The surface that this nanobody covers lies near the C-terminal end of its target, a uracil-DNA glycosylase-like domain-containing protein. It takes in part of a helix, a short strand and the adjoining loops, with charged side chains set around a hydrophobic patch. Every structure and binding effect described here is a prediction from computation, not a measurement.

Target sequence: MGSAADLDAFIGRLAAVEPGPACTNFFDYSMPENAVRRANLRLYLSEMLDRSPEVLLVGEAPGFRGMRITGVPFTNRTMFEGPPNSFGLFGAGKGYILPSDAARVPAEPTATVMWQVLAELEFLPLLWSAFPWHPHLPGQPGTNRTPRPAETALGTTFWQALVELFAIRRLVAVGNVAHRSLMQAGLDVPKVRHPSHGGRTGFRQGLQDLLPK

Starting nanobody: QVQLVESGGGSVQAGGSLRLSCAASGQTSGLLSFGWFRQAPGKEREGVAALLKLRGRTYYADSVKGRFTVSLDNAKNTVYLQMNSLKPEDTALYYCAASDAIVYEPFDPSEYDYWGQGTQVTVSA

Co-folded model of the target and the binder:
């Protein structure tokens, strides 16, 4: 089982990667706001260690209005400002900090939908991305791009490390890109539909079908 | 529902070789861990070899290390146990097991959800 020192080593390795052209490592040491993102991620992973999650839910990649800003998978800025959710995660006063560049970014509603579904199912997985850096169009960091297979290959050692750190027993892919990335590493795991526009019902049903009754 | 069917058992003289196969069918998406177990008459079932898809890790009981090799053909959903330099003490009913979870105690039978019917291996002196 992982320790505080293991989380620091994991985040240090994550921060050290050069993810290639038209990708931003928002954990690196090039700017002071990235230290806030590293601290937010450390807090999230530390809290989740105490929860002993059995499942790793793997998404595609951070978006510029979500994890790119917060440092935490499948979150947006509003989740750090309100009350904690039904799991007791996030919210004002929990130690999560909005980086100084967050004020200019509208909240992404997809994270809110995802956490509503997780709450309805009373299901708390560890969350991650197949490519844990921000892929964007060349010269346009305010955009999102689907990561290429060679790019998601760079992320493989990181979700594998999380599996070991958390003693994860099962993996579930959110969407086709995450699924292909896990298949690329030799793991044919269940896939659920992404919760974005029109996907809430399919996402909920896909997760429910995988959970014990 | 996952079904596991072993084959390849039989009789062989000491020093010989056998290859066991375990074909998985049904809802095989999500299978992450495979194990080979054996049970001799009057003895408790014991782990022999295991394979985890995560990083392709393999595990062997000390009594078979260097003689047995576990492998996986993902395309056929088939796990193999190559058994070389067989000894009379290898005589047992061999079972294939699988789990849709990553197994952290590979030789603990309770870690596995699915089991085959077993195939007999008999090694004569």

Numbering runs sequentially along each chain, without an antibody scheme, and every residue named above position 150 is the target's. At the outset, the nanobody's CDR1 hydrogen-bonds to Asp188. CDR2 lies against Gln160, Val163 and Leu187 and forms salt bridges with Glu164. CDR3 pairs its backbone with that of Arg169 and offers acidic side chains to Arg169 and Arg170. This design is the current lead until a variant surpasses it.

The first variant has glutamine in place of Leu54 and phenylalanine in place of Tyr104, and predicted binding falls sharply. No reliable bound arrangement emerges. In the current lead, Leu54 of CDR2 rests on Gln160 and Val163, while Tyr104 of CDR3 hydrogen-bonds to the backbone of Val163 and Ile168. Glutamine is more polar and phenylalanine lacks the hydroxyl, so either could be responsible.

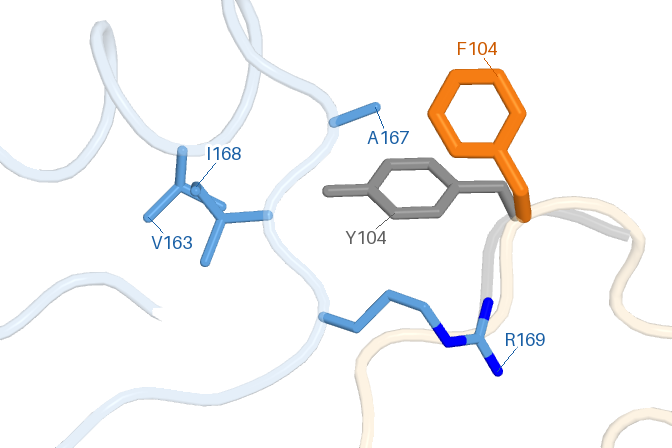
Phenylalanine in place of Tyr104, laid onto the earlier design's pose near Val163, Ala167, Ile168 and Arg169, with the old side chain gray, the new one orange and the target blue. Each close-up shows one of several predicted models, with close polar atoms joined by dashes; the discussion ignores those that don't recur across predictions.

A variant with phenylalanine in place of Leu32 and methionine in place of Leu54 should bind far less avidly than the current lead. Leu32 of CDR1 only grazes the target, whereas phenylalanine settles against Leu171, Leu187 and Val189. Methionine extends its reach to Trp159 and Leu187. However, the nanobody's Arg57 loses its salt bridge with Glu164, suggesting that the added bulk displaces CDR2.

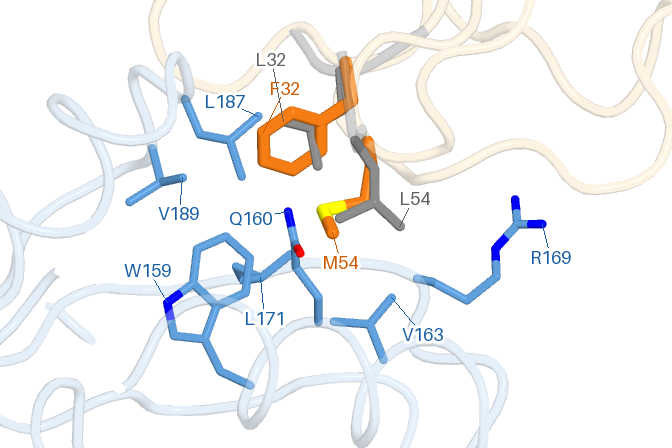
Methionine in place of Leu54 and phenylalanine in place of Leu32, with Trp159, Val163, Leu171 and Leu187.

With isoleucine in place of Leu54 and lysine in place of Arg55, the prediction is a gain. Isoleucine keeps the contact with Val163 but lets go of Gln160, and lysine, like arginine, lies along Gln160 and pairs with Glu164. These contacts offer no clear explanation. Both changes pass into the current lead.

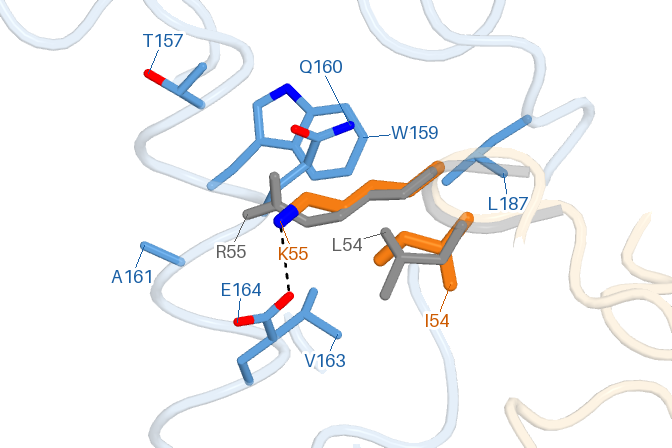
Isoleucine in place of Leu54 and lysine in place of Arg55, with Gln160, Val163 and Glu164.

Lysine in place of Leu32, together with histidine in place of Lys55, greatly lowers predicted binding. The complex cannot be modelled with confidence. Plausibly, a charge at position 32 sits poorly near Leu171, Leu187 and Val189, and the mostly neutral histidine is a weaker partner for Glu164.

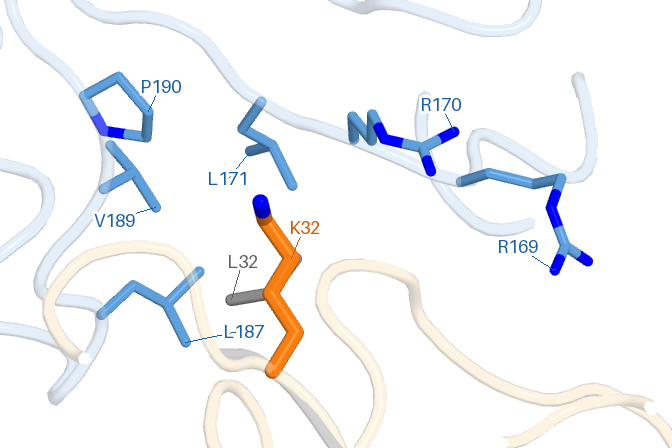
Lysine in place of Leu32, laid onto the earlier design's pose near Arg169, Leu171, Leu187 and Val189.

The variant carrying tyrosine in place of Leu32 and valine in place of Ile102 is expected to bind much more weakly. Its placement on the target is also uncertain. Tyrosine brings a large ring to a lightly contacting position, and valine shortens the CDR3 side chain that rests on Arg169. Every replacement of Leu32 has accompanied a large loss, though always alongside another change.

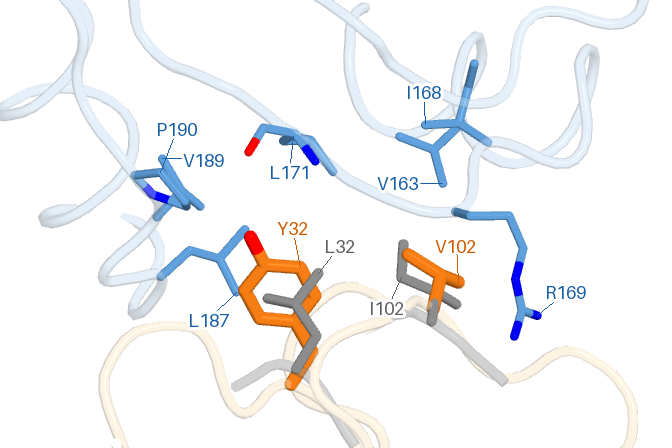
Valine in place of Ile102 and tyrosine in place of Leu32, with Ile168, Arg169, Leu171 and Leu187.

For alanine in place of Thr28 and leucine in place of Ala101, the computed result is a gain. Position 28 makes no lasting contact before or after. Leucine meets Arg169 and Arg170 as alanine does, perhaps covering more of their hydrocarbon stems. The nanobody's Ser29 and Lys53 gain packing against Asp188 and Leu187, respectively, although its Gly30 loses a backbone hydrogen bond to Asp188 and its Asp100 a salt bridge with Arg170. The pair is carried forward, with the credit unresolved between them.

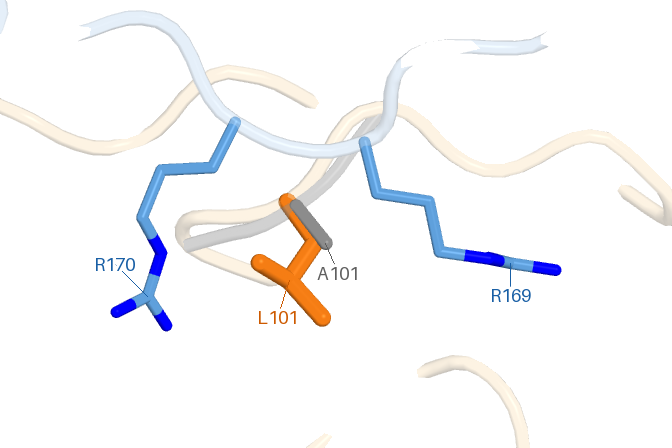
Leucine in place of Ala101, with Arg169 and Arg170.

Here arginine in place of Ser29 and tryptophan in place of Ile102 lower predicted binding. Arginine trades serine's hydrogen bond to Asp188 for a salt bridge. Tryptophan preserves the backbone bonds to Arg169 and spreads onto Val163, Ile168, Arg170, Leu171 and Leu187. The richer contacts do not account for the loss, though the large ring may fit with strain.

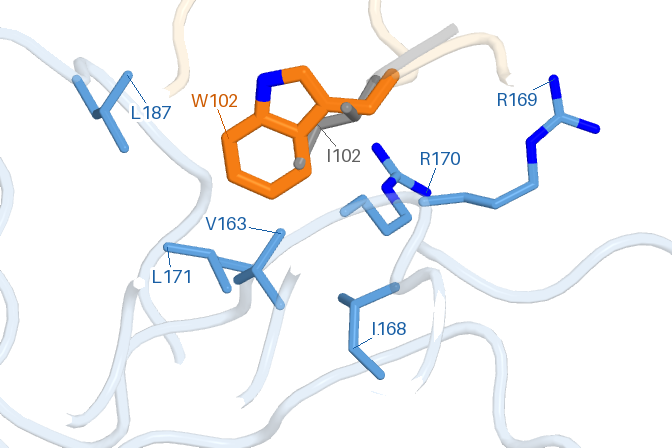
Tryptophan in place of Ile102, with Val163, Arg169, Leu171 and Leu187.

With valine in place of Ile54 and alanine in place of Lys55, the nanobody should bind about as well as the current lead. Valine touches Val163 and Leu187, where the current lead's isoleucine touches Gln160 and Val163. Alanine only brushes Gln160 and cannot pair with Glu164. Either that salt bridge is dispensable or valine compensates for it. The current lead is unchanged.

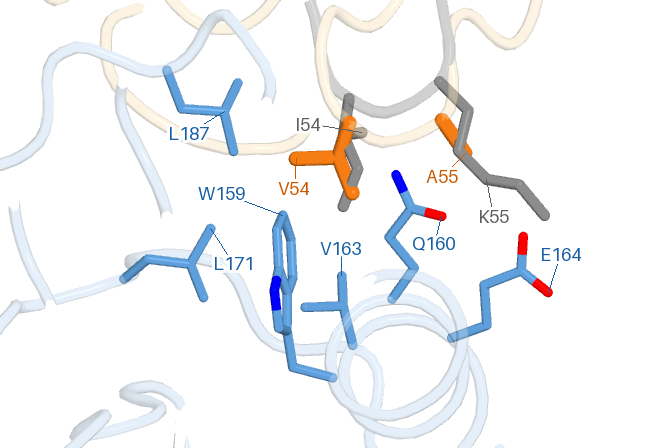
Valine in place of Ile54 and alanine in place of Lys55, with Gln160, Val163, Glu164 and Leu187.

The prediction for arginine in place of Leu52 with valine in place of Ile54 is a gain. Leu52 has no persistent contact, and arginine only just reaches Glu164, though its charge may complement that acid from a distance. Valine spans Gln160, Val163 and Leu187, and the nanobody's Ile102 now meets Ile168. Neither change is tested alone, and both enter the current lead.

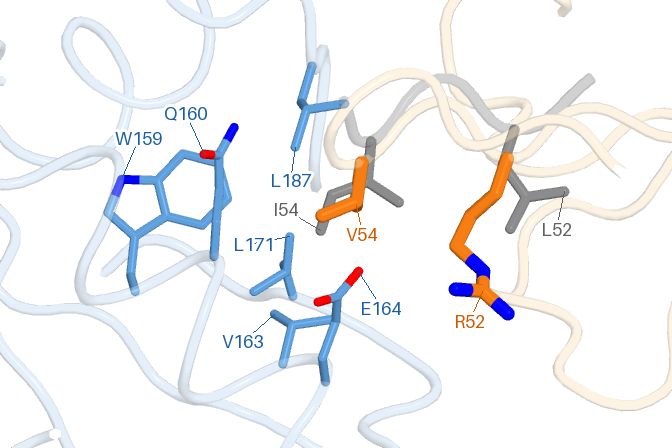
Valine in place of Ile54 and arginine in place of Leu52, with Gln160, Val163, Glu164 and Leu187.

Tyrosine in place of Val54 and alanine in place of Leu101 reduce predicted binding steeply. Tyrosine hydrogen-bonds to Glu164 and the Gln160 backbone but leaves Leu187. Alanine still contacts Arg170, adds Arg169, and the Asp100 salt bridge returns. Meanwhile, the nanobody's Arg57 parts from Glu164, Lys53 from Leu187, and Ser29 packs less against Asp188. The ring may be too large to let CDR2 seat properly, but the return to alanine could also contribute.

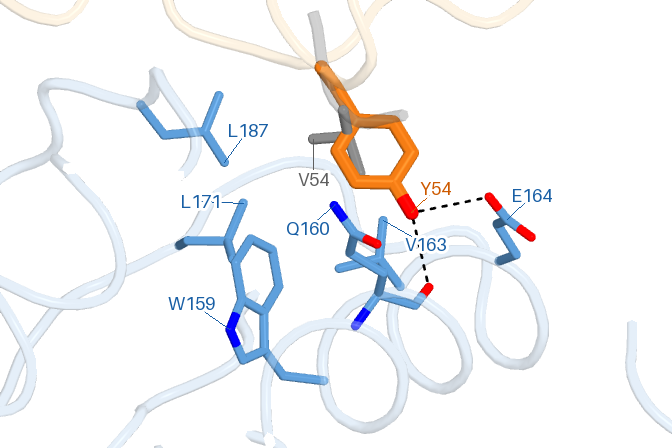
Tyrosine in place of Val54, with Gln160, Val163, Glu164 and Leu187.

A variant with valine in place of Ile102 and methionine in place of Tyr104 should bind less avidly. Valine retains the backbone bonds to Arg169 but no longer reaches Ile168. Methionine stays against Ala167 and Arg169, giving up Ile168 and tyrosine's hydrogen bonds to the target backbone. As with phenylalanine earlier, the missing hydroxyl is a likely factor.

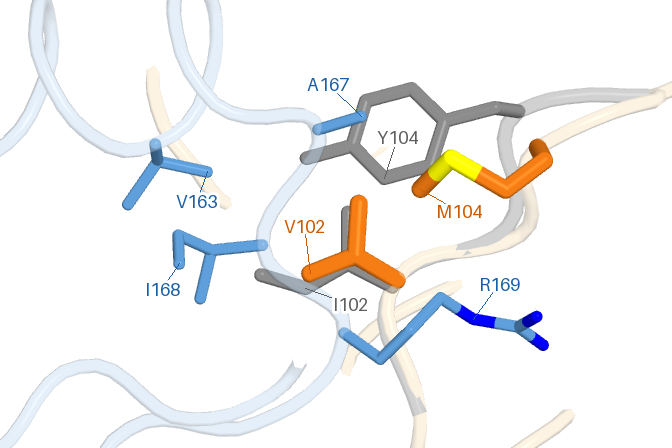
Methionine in place of Tyr104 and valine in place of Ile102, with Val163, Ala167, Ile168 and Arg169.

For leucine in place of Val54 and glycine in place of Lys55, the computed outcome is a loss. Leucine adds Trp159 to valine's contacts. Glycine offers nothing to Gln160 or Glu164, although the nanobody's Arg52 now pairs with that acid. Its framework residue Asn74 loses a hydrogen bond to the Gly186 backbone, and its Ile102 leaves Ile168. A longer side chain and a more flexible loop may together shift the fit.

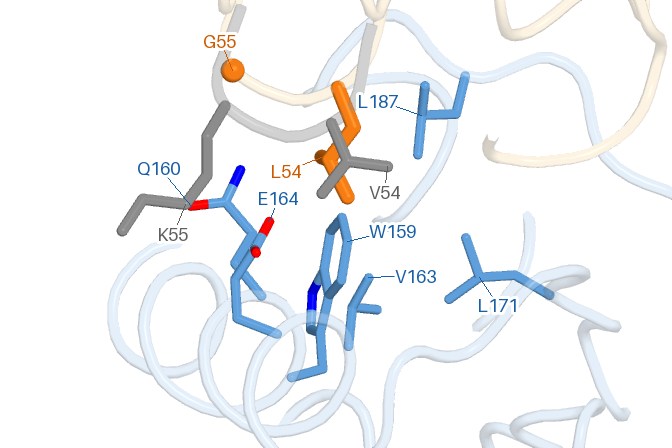
Leucine in place of Val54 and glycine in place of Lys55, with Trp159, Gln160, Val163 and Glu164.

Asparagine in place of Lys55, combined with tryptophan in place of Leu101, lowers predicted binding severely. Asparagine exchanges the Glu164 salt bridge for a hydrogen bond and leaves Gln160, while tryptophan rests on Arg170 just as leucine does. Since the variant with alanine at position 55 holds steady, the bulky tryptophan is a reasonable suspect, though the contacts do not settle the matter.

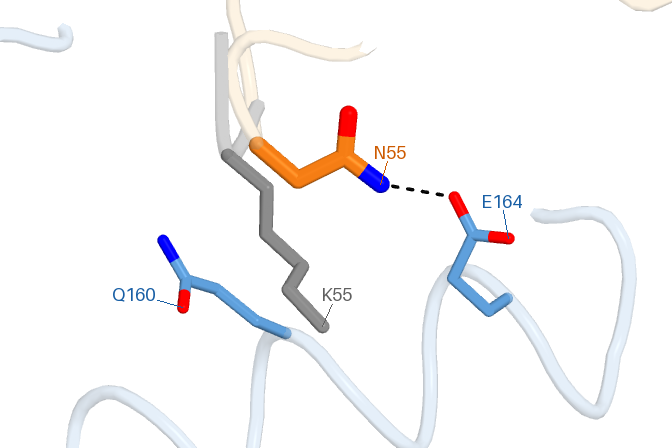
Asparagine in place of Lys55, with Gln160 and Glu164.

With alanine in place of Ser29 and arginine in place of Gly30, binding should stay about level with the current lead. Alanine remains against Asp188 without serine's hydrogen bond. Arginine, where glycine hardly reaches the target, forms a salt bridge with Asp188, hydrogen-bonds to its backbone and lies on Val189 and Pro190. The effects may cancel, and neither change is kept.

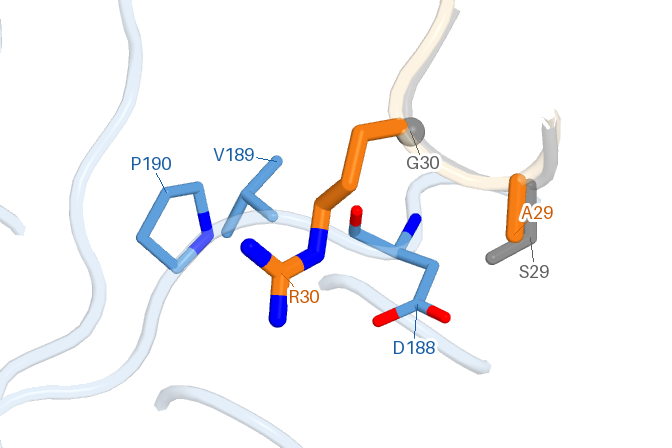
Arginine in place of Gly30 and alanine in place of Ser29, with Asp188, Val189 and Pro190.

The forecast for asparagine in place of Ser29 and tyrosine in place of Leu101 is a loss. Asparagine touches Asp188 but makes no hydrogen bond. Tyrosine lies on Arg169 instead of Arg170, while the nanobody's Ile102 loses its packing on Ile168 and its Tyr104 on Arg169. An aromatic ring here may unsettle the neighbouring CDR3 residues.

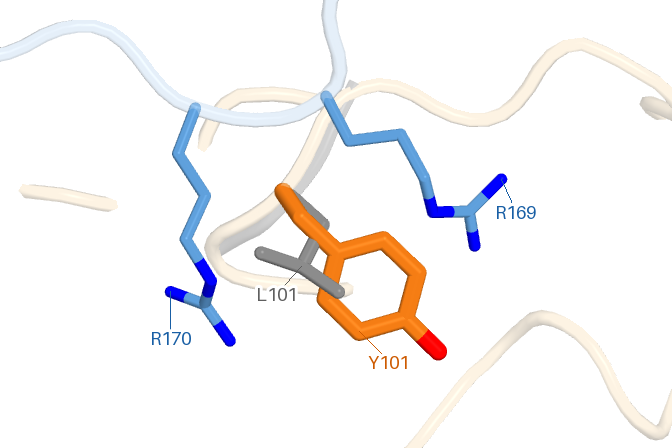
Tyrosine in place of Leu101, with Arg169 and Arg170.

The best design overall carries Ala28, Arg52, Val54, Lys55 and Leu101. It is predicted to bind far better than the starting nanobody, with a confidently modelled interface.

Final nanobody: QVQLVESGGGSVQAGGSLRLSCAASGQASGLLSFGWFRQAPGKEREGVAALRKVKGRTYYADSVKGRFTVSLDNAKNTVYLQMNSLKPEDTALYYCAASDLIVYEPFDPSEYDYWGQGTQVTVSA

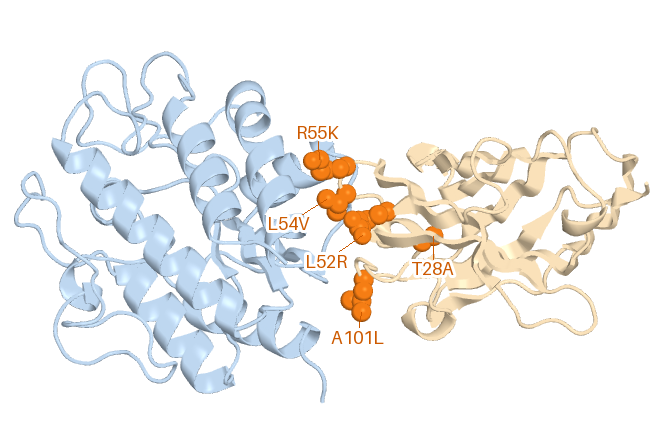
The final complex, with the target pale blue, the nanobody pale orange and the side chains that differ from the start as orange spheres.

Because the changes come in pairs, the lessons for single positions are inferences. In CDR2, the predictions favor a compact, branched hydrophobic residue at position 54 against Val163 and Leu187, with positive charge at positions 52, 55 and 57 around Glu164, although the charge at 55 may be expendable. In CDR3, they favor leucine at 101 against Arg170, isoleucine at 102 with its backbone bonded to Arg169, and tyrosine at 104 to reach the backbone of Val163 and Ile168. The nanobody's Glu111 pairs with Arg169, and its Ser29 hydrogen-bonds to Asp188.

The predictions argue against replacing Leu32, removing the Tyr104 hydroxyl, or placing aromatic rings at positions 54, 101 and 102. On this surface, moderate side chains that preserve the surrounding contacts tend to fare better than larger ones that merely touch more of the target.